Computational notebook: a minibinder against a nematode protein-disulfide reductase

The target is a protein-disulfide reductase from Bursaphelenchus; the sequence used here may be one domain of it.
Target sequence: MSKLLADTQLFRKGSPNPVNAATELKGKMVALFFGAKNIDPELTEKLKALYAAGKPMGLEIVFISHDVNEDEQKAFLNECPDWLYTKYGDSKSIGLLQRYQLKEIPTVVVVQPGGTPLENNAVKEIKKQAPAALLTVWKKKTTE
Starting binder sequence: MSEEEKKELIKEYKRVKRELYDAERELARSKGKNPRLKKILRRLYVEYARLRAEMEENGLLEYDDD

This is the structural model for those sequences.
């Protein structure tokens, strides 16, 4: 599953050491959150609710910061749950932008446990649907 | 990359970084209630990320400032 992130260091709040992406993401549905601190507070609150409901069901969120500097990434992470994040300025993030042909921030790409994209941009769904309902929809769509 | 191309890349990177920084501050002051600014920011983040990656690829991040 985690081939897309195999060369990327992932971190979780509370630990200075990166996690192993392959191990940490095995069997997980992953929401790749291409975002920034101030651009969409409504999306951020919806993602927090989604993470709370989805983490016990095998959802992981990976925050890929597009904040203007590392201090803004850190400030944002202090307001976030313990979802995963990439190192600020990680060059592998550009590869993901190109892979998914991202044209704007924020964007949320949902990836199936086997590594195949499930949703190219789930922002509207996350804003409009309750977490349990959305997670049920995604589980039914999963082919992996 | 030529020296002229490096100078242009650094210049463009710094311009876009300042524009992004200023736009984020303005958005924060309006508490996210500026649709025109949000539209600009959504694309500006992508442009900034691409320029920063190009700076790194060419070994130019030493010219980056806060």
């Amino acid at each position: 599953m985690s081939k897309l992130l195999a060369d990327t260091q992932l971190f979780r709040k509370g630990s200075p050491n990166p996690v192993n992406a392959a191990t940490e993401l095995k069997g997980k549905m992953v929401a790749l959150f291409f975002g920034a601190k101030n651009i969409d507070p409504e999306l951020t609150e919806k993602l927090k609710a989604l993470y709370a409901a989805g983490k016990p069901m095998g959802l992981e969120i990976v925050f890929i910061s597009h904040d203007v500097n590392e201090d803004e990434q850190k400030a944002f992470l202090n307001e976030c749950p313990d979802w995963l994040y990439t190192k600020y300025g990680d060059s592998k993030s550009i590869g993901l932008l190109q892979r998914y042909q991202l044209k704007e921030i924020p964007t949320v790409v949902v990836v199936q446990p086997g590594g195949t994209p499930l949703e190219n941009n789930a922002v509207k769904e996350i804003k409009k649907q309750a977490p349990a309902a959305l997670l049920t929809v995604w589980k039914k769509k999963t082919t992996e | 990359m030529s020296e002229e191309e490096k100078k242009e890349l650094i210049k463009e990177y710094k311009r876009v970084k300042r524009e992004l920084y200023d736009a984020e501050r303005e958005l924060a002051r309006s508490k996210g209630k500026n649709p025109r600014l949000k539209k600009i920011l959504r694309r500006l983040y992508v442009e900034y990320a691409r320029l920063r990656a190009e700076m790194e690829e060419n070994g130019l991040l030493e010219y980056d400032d806060d």
Everything below is computed, not measured: the structures are modelled, and each verdict on binding is a prediction read from a model's own view of the interface.

The interface with the target after glutamate 24 to alanine, leucine 41 to phenylalanine and alanine 49 to leucine is plausibly much less stable than in the parent, here the starting design. Glu24, on the binder's helix 1, sits near the target's like-charged Asp67; Ala24 only grazes Val68. On helix 2, Leu41 rests against Ile39, while Phe41 turns to His66 and Ile105. Leu49 gains Gly89 and Ile94, where Ala49 made slight contact. The binder also moves, and Lys17, Lys38 and Arg42 lose nonpolar contacts. The added bulk may fit poorly, but the three mutations cannot be separated. The parent is unchanged.

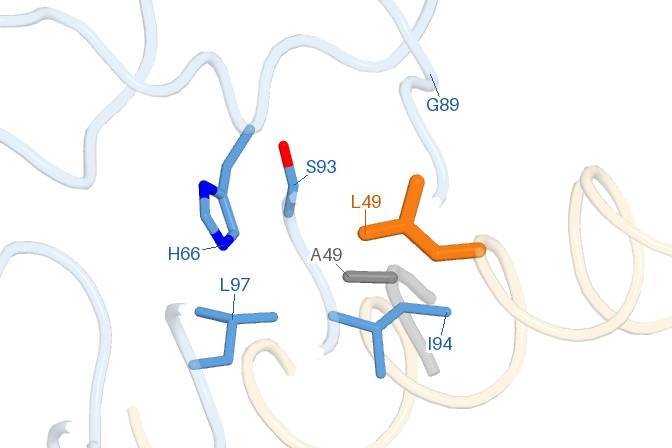
Close-up of alanine 49 to leucine, with the old side chain gray, the new one orange and target residues His66, Gly89, Ser93, Ile94 and Leu97 blue. Throughout, dashed lines are the polar contacts of just the one model drawn; some don't hold up in repeat predictions, and the text doesn't count them.

The model says glutamate 56 to lysine with glutamate 57 to aspartate strengthens the interface with the target. Both positions lie late in helix 2. Glu56 has only a light touch on the target's Gly89 and Ser91, whereas Lys56 hydrogen-bonds to the backbone of Gly89 and to Ser91. Residue 57 has no steady contact before or after. The new polar contacts at 56 are therefore the likelier source of the predicted gain, though the mutations were not tested apart. This mutant becomes the parent.

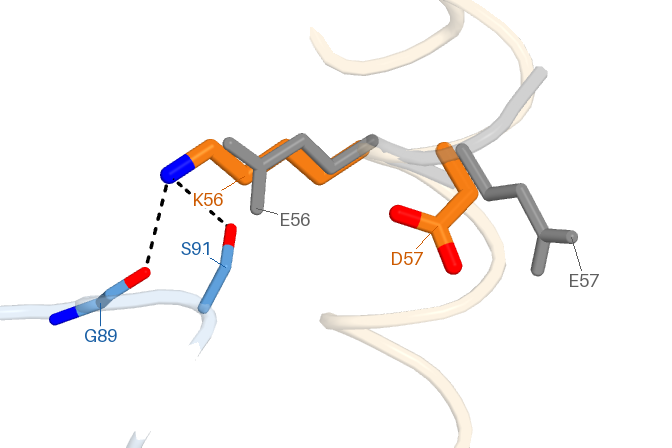
Close-up of glutamate 56 to lysine and glutamate 57 to aspartate, with target residues Gly89 and Ser91.

Against the parent, the mutant carrying arginine 42 to glycine, tyrosine 48 to histidine and aspartate 66 to glutamine is predicted to win on affinity. Arg42, on helix 2, lies against Ile39, Glu104 and Ile105 but also near the like-charged Lys127. Gly42 gives up the side chain and keeps the backbone-to-backbone hydrogen bond with Ile105. His48 still meets Val68 but lacks tyrosine's hydrogen bond to its backbone, and residue 66, in a loop, stays at the edge of Asn69. Elsewhere Glu24 now hydrogen-bonds to Asn38, while Lys56 loses Ser91. Removing the positive charge at 42 may help, although Lys38 now sits near Lys127, and the contacts do not assign the gain. All three mutations carry forward in the new parent.

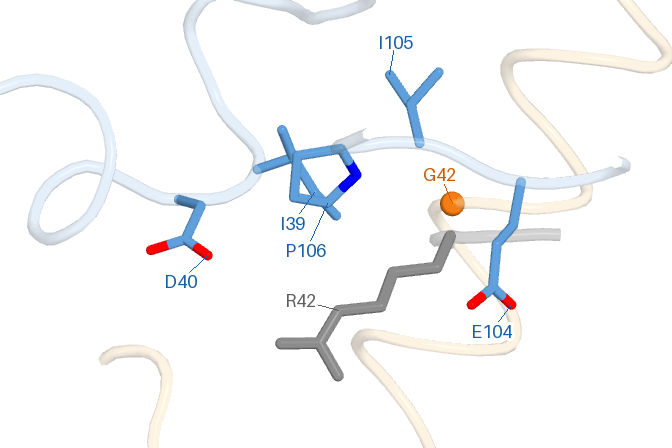
Close-up of arginine 42 to glycine, with target residues Ile39, Asp40, Glu104, Ile105 and Pro106.

There is reason to expect that glycine 42 to tryptophan with tyrosine 45 to methionine makes binding to the target much weaker. Trp42 gathers many contacts, with Leu97, Leu102, Lys103, Glu104 and Ile105, plus a hydrogen bond to the backbone of Lys103. Yet the backbone pairing of residue 42 with Ile105 disappears. Met45 keeps His66 and Ile105 but loses Ala36 and Ile39, which Tyr45 also covered. The binder shifts, and Glu24 trades its hydrogen bond to Asn38 for a place near Asp67. A large side chain at 42 probably disturbs the close approach there, but methionine may share the blame. The parent stays.

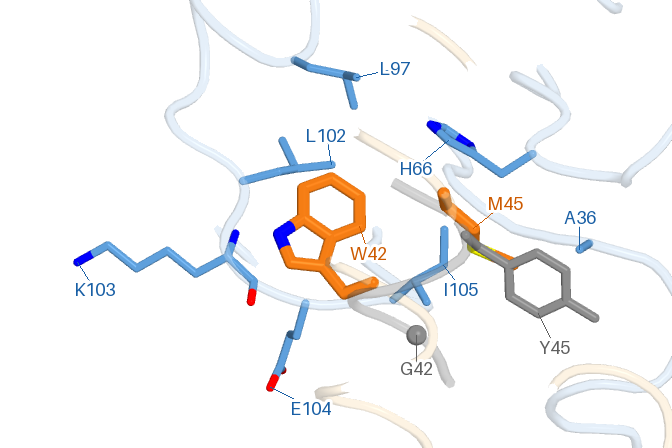
Close-up of glycine 42 to tryptophan and tyrosine 45 to methionine, with target residues Ala36, His66, Leu97, Leu102, Lys103, Glu104 and Ile105.

The effect of glutamate 24 to alanine and lysine 56 to glutamate on binding, judged against the parent, is predicted to be a large reduction. Glu24 hydrogen-bonds to the target's Asn38; alanine cannot, and has no steady contact. Residue 56 touches Gly89 only lightly in this parent, and Glu56 does little more, adding a brush with Ser91. On helix 2, Arg50 gains a hydrogen bond to the backbone of Leu102, but Arg43, Val46 and Ala49 each lose a packing contact. The missing polar group at 24 is a plausible cause, not an isolated one. Neither mutation is kept.

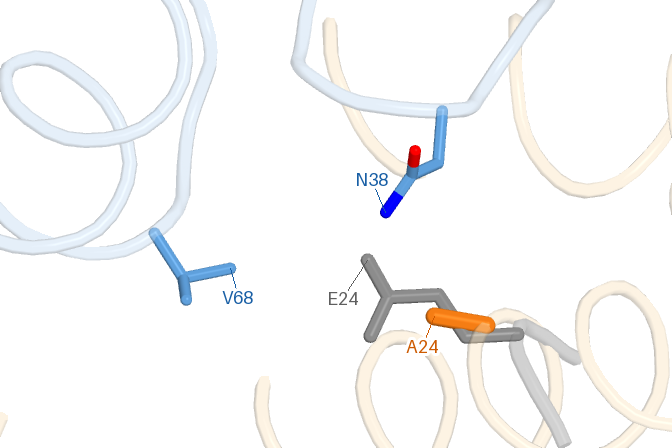
Close-up of glutamate 24 to alanine, with target residues Asn38 and Val68.

The interface with the target after alanine 53 to glycine and aspartate 57 to glutamate is plausibly about as stable as before. Both residues lie toward the end of helix 2, where Ala53 and Asp57 each make only slight contact with Ser91. Gly53 and Glu57 make no steady contact. Arg43 also stops resting against Glu104. So little was invested at these two positions that losing it probably costs little. The parent remains in place.

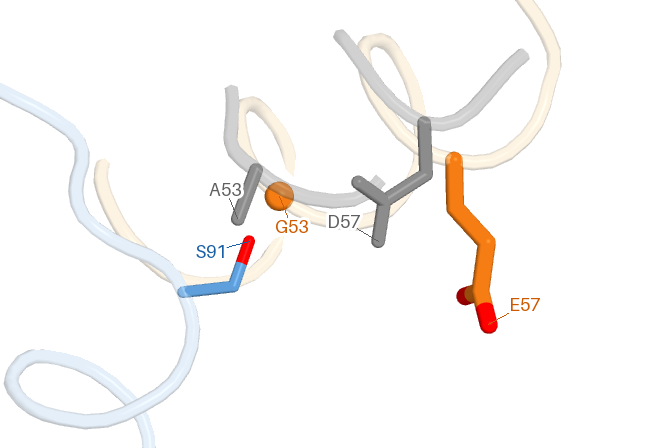
Close-up of alanine 53 to glycine and aspartate 57 to glutamate, with target residue Ser91.

The model says arginine 43 to glycine with valine 46 to phenylalanine weakens the interface with the target by a wide margin. Arg43 forms a salt bridge with the target's Glu104, and Gly43 touches nothing steadily. Phe46 holds Lys103 and Glu104, adds Leu102 and Ile105, and loses Leu97. Nearby, Lys39 also lets go of Glu104, salt bridge included. Glu104 thus loses both of its positively charged partners, which may outweigh the wider contact of phenylalanine, though the two mutations came together. The parent is retained.

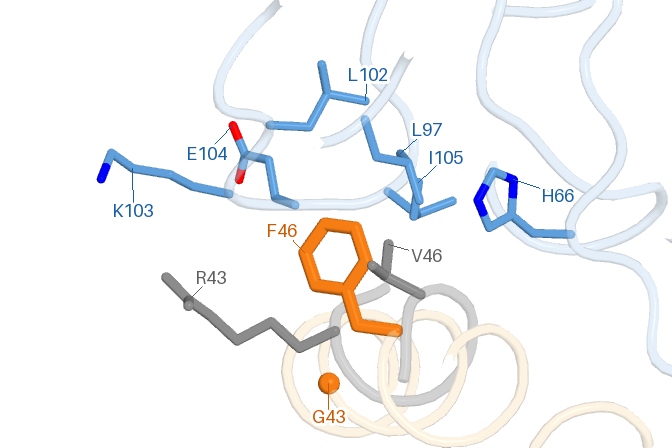
Close-up of arginine 43 to glycine and valine 46 to phenylalanine, with target residues His66, Leu97, Leu102, Lys103, Glu104 and Ile105.

Against the parent, the mutant with glutamate 24 to arginine, alanine 53 to glycine and lysine 56 to glutamate is predicted to tie on affinity. Arg24 gives up the hydrogen bond to Asn38 and forms a salt bridge with the target's Glu72 instead. Gly53 loses a faint contact with Ser91, and Glu56, like Lys56, only brushes Gly89. One polar partner at 24 seems able to replace another. Since glutamate at 56 is tolerated here, alanine at 24 looks the likelier fault in the earlier mutant that paired them. The parent does not change.

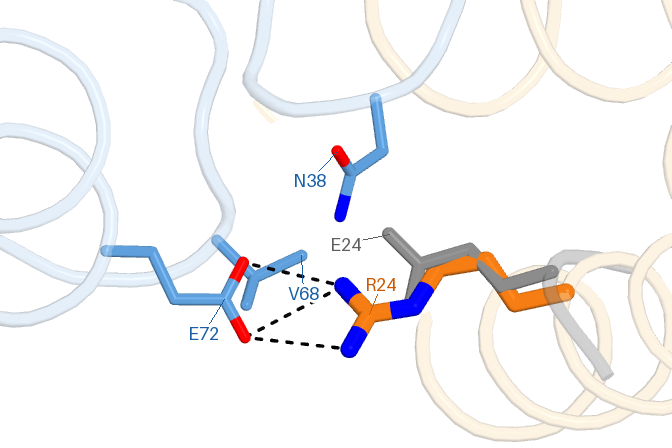
Close-up of glutamate 24 to arginine, with target residues Asn38, Val68 and Glu72.

There is reason to expect that alanine 49 to phenylalanine with aspartate 64 to glutamate makes binding to the target stronger. Ala49, midway along helix 2, meets His66 and Ile94. Phe49 keeps both and adds Ser93 and Leu97. Residue 64, on helix 3, has no steady contact in either form. Arg50 now lies along Leu97 and hydrogen-bonds to the backbone of Leu102, and Ala53 reaches Ile94, while Arg43 and Val46 each lose a packing contact. The larger nonpolar surface at 49 is the likely reason, although residue 64 changed too. This mutant is the new parent.

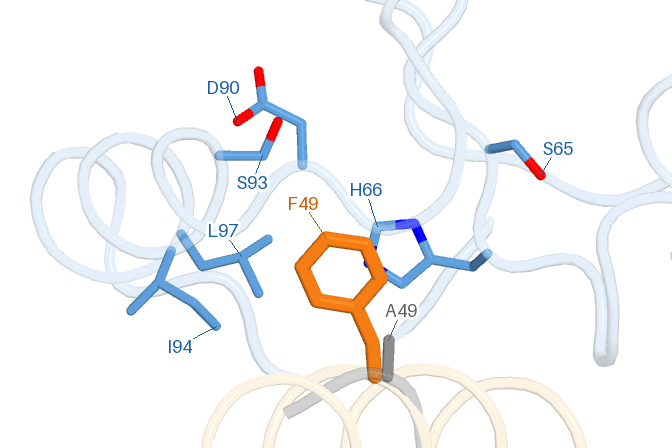
Close-up of alanine 49 to phenylalanine, with target residues Ser65, His66, Asp90, Ser93, Ile94 and Leu97.

The effect of glycine 42 to aspartate, arginine 43 to isoleucine and phenylalanine 49 to alanine on binding, judged against the parent, is predicted to be a large reduction. Asp42 hydrogen-bonds to the backbone of Ile105 but puts a negative charge beside the target's Glu104. Ile43 cannot form arginine's salt bridge with that same glutamate, and Lys39 loses its own. Ala49 keeps only slight contact with His66 and Ile94. Unfavorable charge around Glu104 is a reasonable explanation, with the lost aromatic surface perhaps adding to it. None of the three is adopted.

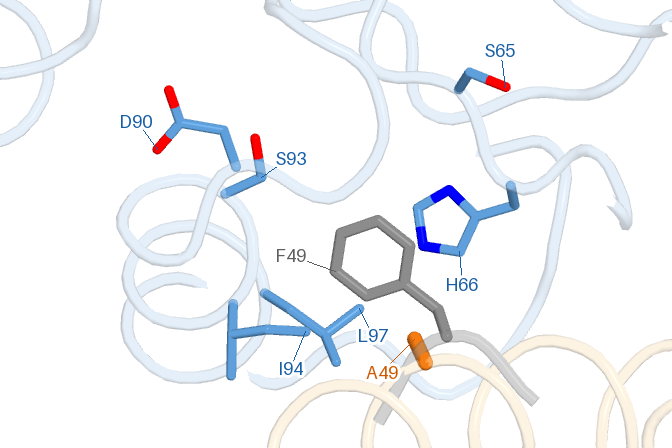
Close-up of phenylalanine 49 to alanine, with target residues Ser65, His66, Asp90, Ser93, Ile94 and Leu97.

The interface with the target after tyrosine 45 to phenylalanine and arginine 50 to glutamate is plausibly much less stable. Phe45 keeps every listed neighbor of Tyr45: Ala36, Ile39, His66 and Ile105. Glu50 instead loses both Leu97 and the hydrogen bond to the backbone of Leu102, finding only Ile94. Lys38 also loses Ile39. The contacts point toward the charge reversal at 50, but they cannot clear the loss of tyrosine's hydroxyl. The parent carries on.

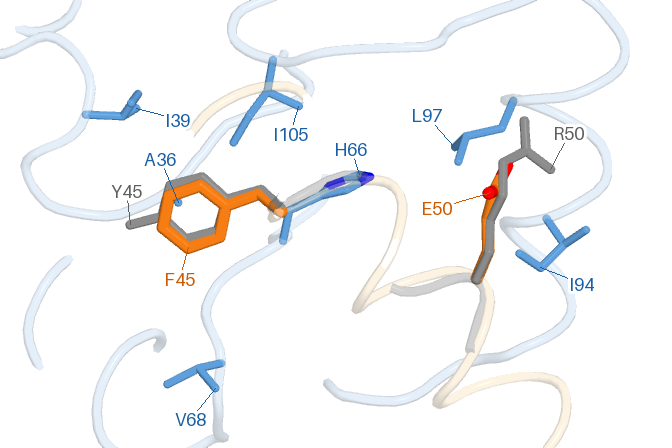
Close-up of tyrosine 45 to phenylalanine and arginine 50 to glutamate, with target residues Ala36, Ile39, His66, Val68, Ile94, Leu97 and Ile105.

The model says glutamate 24 to aspartate with tyrosine 45 to leucine weakens the interface with the target severely. Leu45 holds only Ile105, losing Ala36, Ile39 and His66. Asp24, one carbon shorter than glutamate, loses even the slight contact with Asn38. On helix 1, Lys17 and Tyr21 come away from Val68, and Lys38 leaves Ile39. Leucine lacks the aromatic ring that spans this patch, a likely but unisolated cause. Both mutations are dropped.

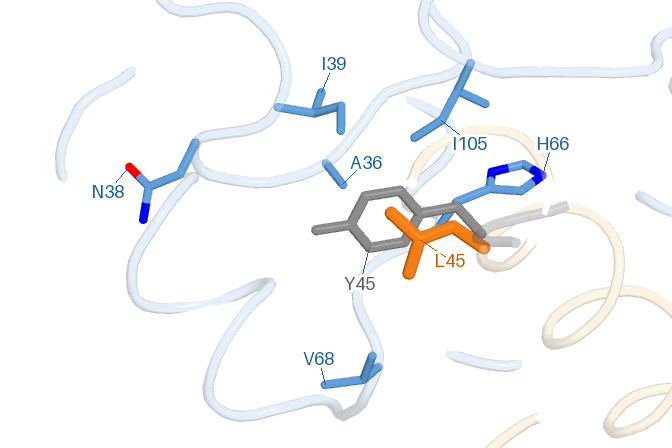
Close-up of tyrosine 45 to leucine, with target residues Ala36, Asn38, Ile39, His66, Val68 and Ile105.

Against the parent, the mutant with phenylalanine 49 to leucine and alanine 53 to threonine is predicted to tie on affinity. Leu49 retains His66 but gives up Ser93, Ile94 and Leu97. Thr53 keeps Ile94 and adds Ser91, while Arg50 loses Leu97. The new contact at 53 may offset part of the loss at 49, though the listed contacts do not fully explain the even result. The parent holds its place.

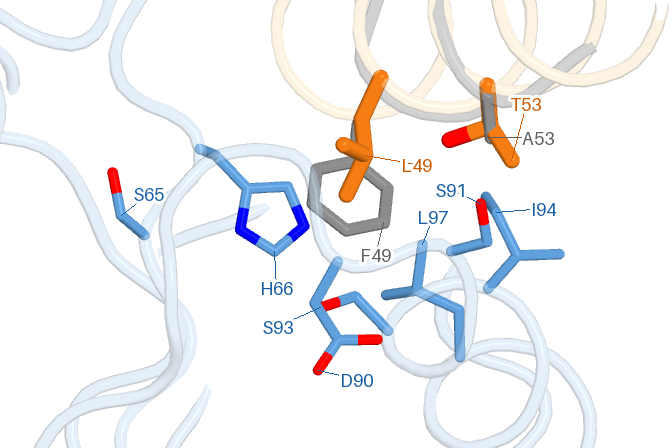
Close-up of phenylalanine 49 to leucine and alanine 53 to threonine, with target residues Ser65, His66, Asp90, Ser91, Ser93, Ile94 and Leu97.

There is reason to expect that valine 46 to aspartate with phenylalanine 49 to tyrosine makes binding to the target much weaker. Val46 lies against Leu102, Lys103 and Glu104; Asp46 keeps only Lys103, now through a salt bridge. Tyr49 leaves the patch around His66 and Ile94, meeting Gln101 and Leu102 and hydrogen-bonding to the backbone of the latter. The binder docks differently, so single contacts are hard to compare. Placing a charge where valine was nonpolar may contribute. The parent is kept.

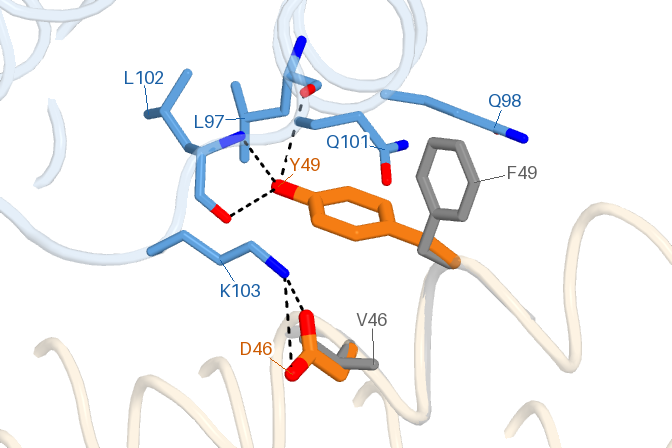
Close-up of valine 46 to aspartate and phenylalanine 49 to tyrosine, the old binder laid onto the new pose, with target residues Leu97, Gln98, Gln101, Leu102 and Lys103.

The effect of leucine 41 to valine, phenylalanine 49 to proline and arginine 52 to valine on binding, judged against the parent, is predicted to be a large reduction. Val41 still meets Ile39. Pro49 keeps Leu97 alone, and Val52 loses the target's Tyr88. Arg43 also loses its salt bridge with Glu104. Proline generally disrupts a helix, and position 49 lies well inside one, so it is the prime suspect among three. The parent stands.

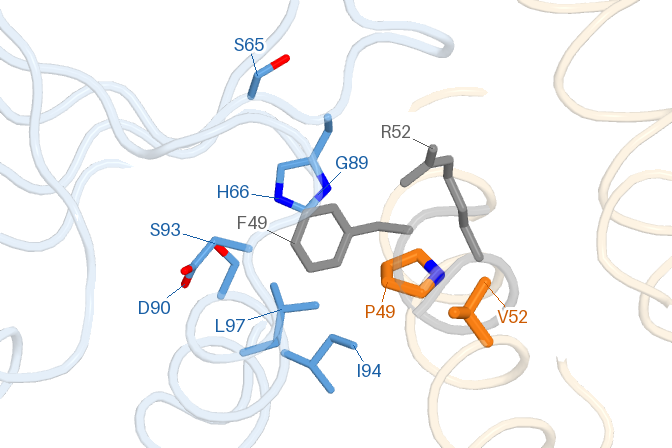
Close-up of phenylalanine 49 to proline and arginine 52 to valine, with target residues Ser65, His66, Gly89, Asp90, Ser93, Ile94 and Leu97.

The interface with the target after phenylalanine 49 to asparagine, arginine 50 to isoleucine and aspartate 57 to glutamate is plausibly about as stable as before. Asn49 loses Ser93, Ile94 and Leu97 but hydrogen-bonds to His66. Ile50 keeps Leu97 without arginine's hydrogen bond to the backbone of Leu102. Glu57 loses only a faint contact with Ser91. The polar contact with His66 may compensate for some of the lost aromatic surface. The parent is not replaced.

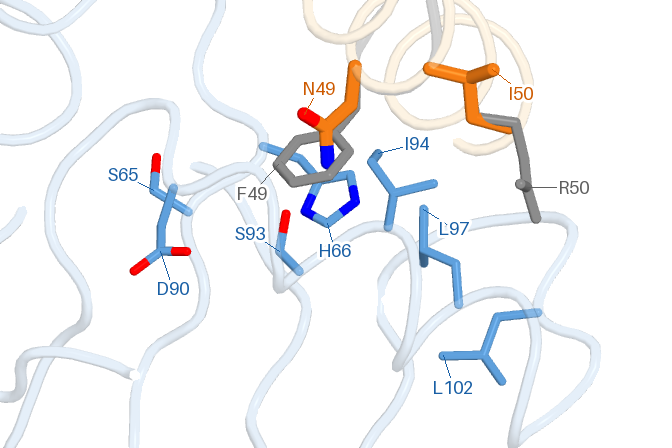
Close-up of phenylalanine 49 to asparagine and arginine 50 to isoleucine, with target residues Ser65, His66, Asp90, Ser93, Ile94, Leu97 and Leu102.

The model says leucine 20 to isoleucine with arginine 50 to isoleucine leaves the interface with the target about as strong as it was. Ile20, on helix 1, no longer reaches Val68, and Ile50 again keeps Leu97 while losing the hydrogen bond to the backbone of Leu102. Glu24 settles against Asn38. A nonpolar side chain at 50 seems sufficient beside Leu97. The parent stays as it is.

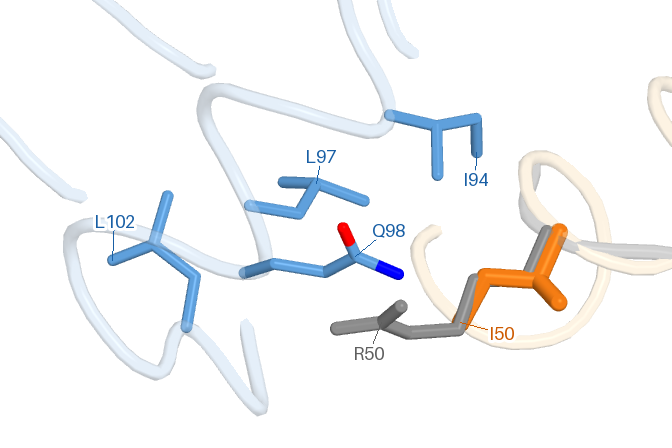
Close-up of arginine 50 to isoleucine, with target residues Ile94, Leu97, Gln98 and Leu102.

The best design overall is the parent that gained Phe49 and Glu64. It also carries Gly42, His48, Lys56, Asp57 and Gln66, and is predicted to bind far better than the starting design.
Final binder sequence: MSEEEKKELIKEYKRVKRELYDAERELARSKGKNPRLKKILGRLYVEHFRLRAEMKDNGLLEYEDQ

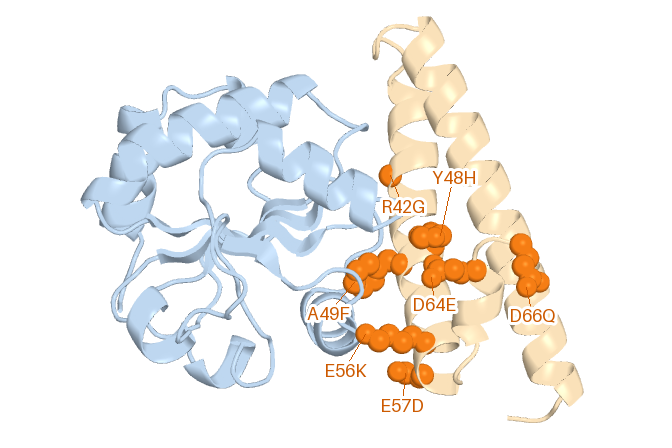
The whole final complex, target pale blue and binder pale orange, with the side chains that differ from the start as orange spheres.

What this target wants, as far as the predictions favor anything, is a helix 2 that fits closely and matches its charges. Position 45 favors tyrosine, set among Ala36, Ile39, His66 and Ile105; methionine, phenylalanine and leucine all appear in much weaker mutants, each with a partner mutation. Position 42 favors glycine, which leaves room for backbone pairing with Ile105; avoid tryptophan or aspartate. Near Glu104, positive charge at 39 and 43 looks useful, and glycine or isoleucine at 43 is a risk. Position 46 favors valine over phenylalanine or aspartate, though again no mutation was tested alone.

Position 49 favors phenylalanine against His66, Ser93, Ile94 and Leu97, but leucine and asparagine hold level in combination; proline and tyrosine are best avoided, and alanine is doubtful. Position 50 accepts arginine or isoleucine beside Leu97, while glutamate is suspect. On helix 1, position 24 favors a side chain long enough for a polar partner, glutamate or arginine, over alanine or aspartate. Lysine at 56 accompanies a gain beside Gly89, yet glutamate there is tolerated in one combination. Positions 53 and 57 look forgiving. Most of these mutations traveled together, so each preference is a lead to test singly.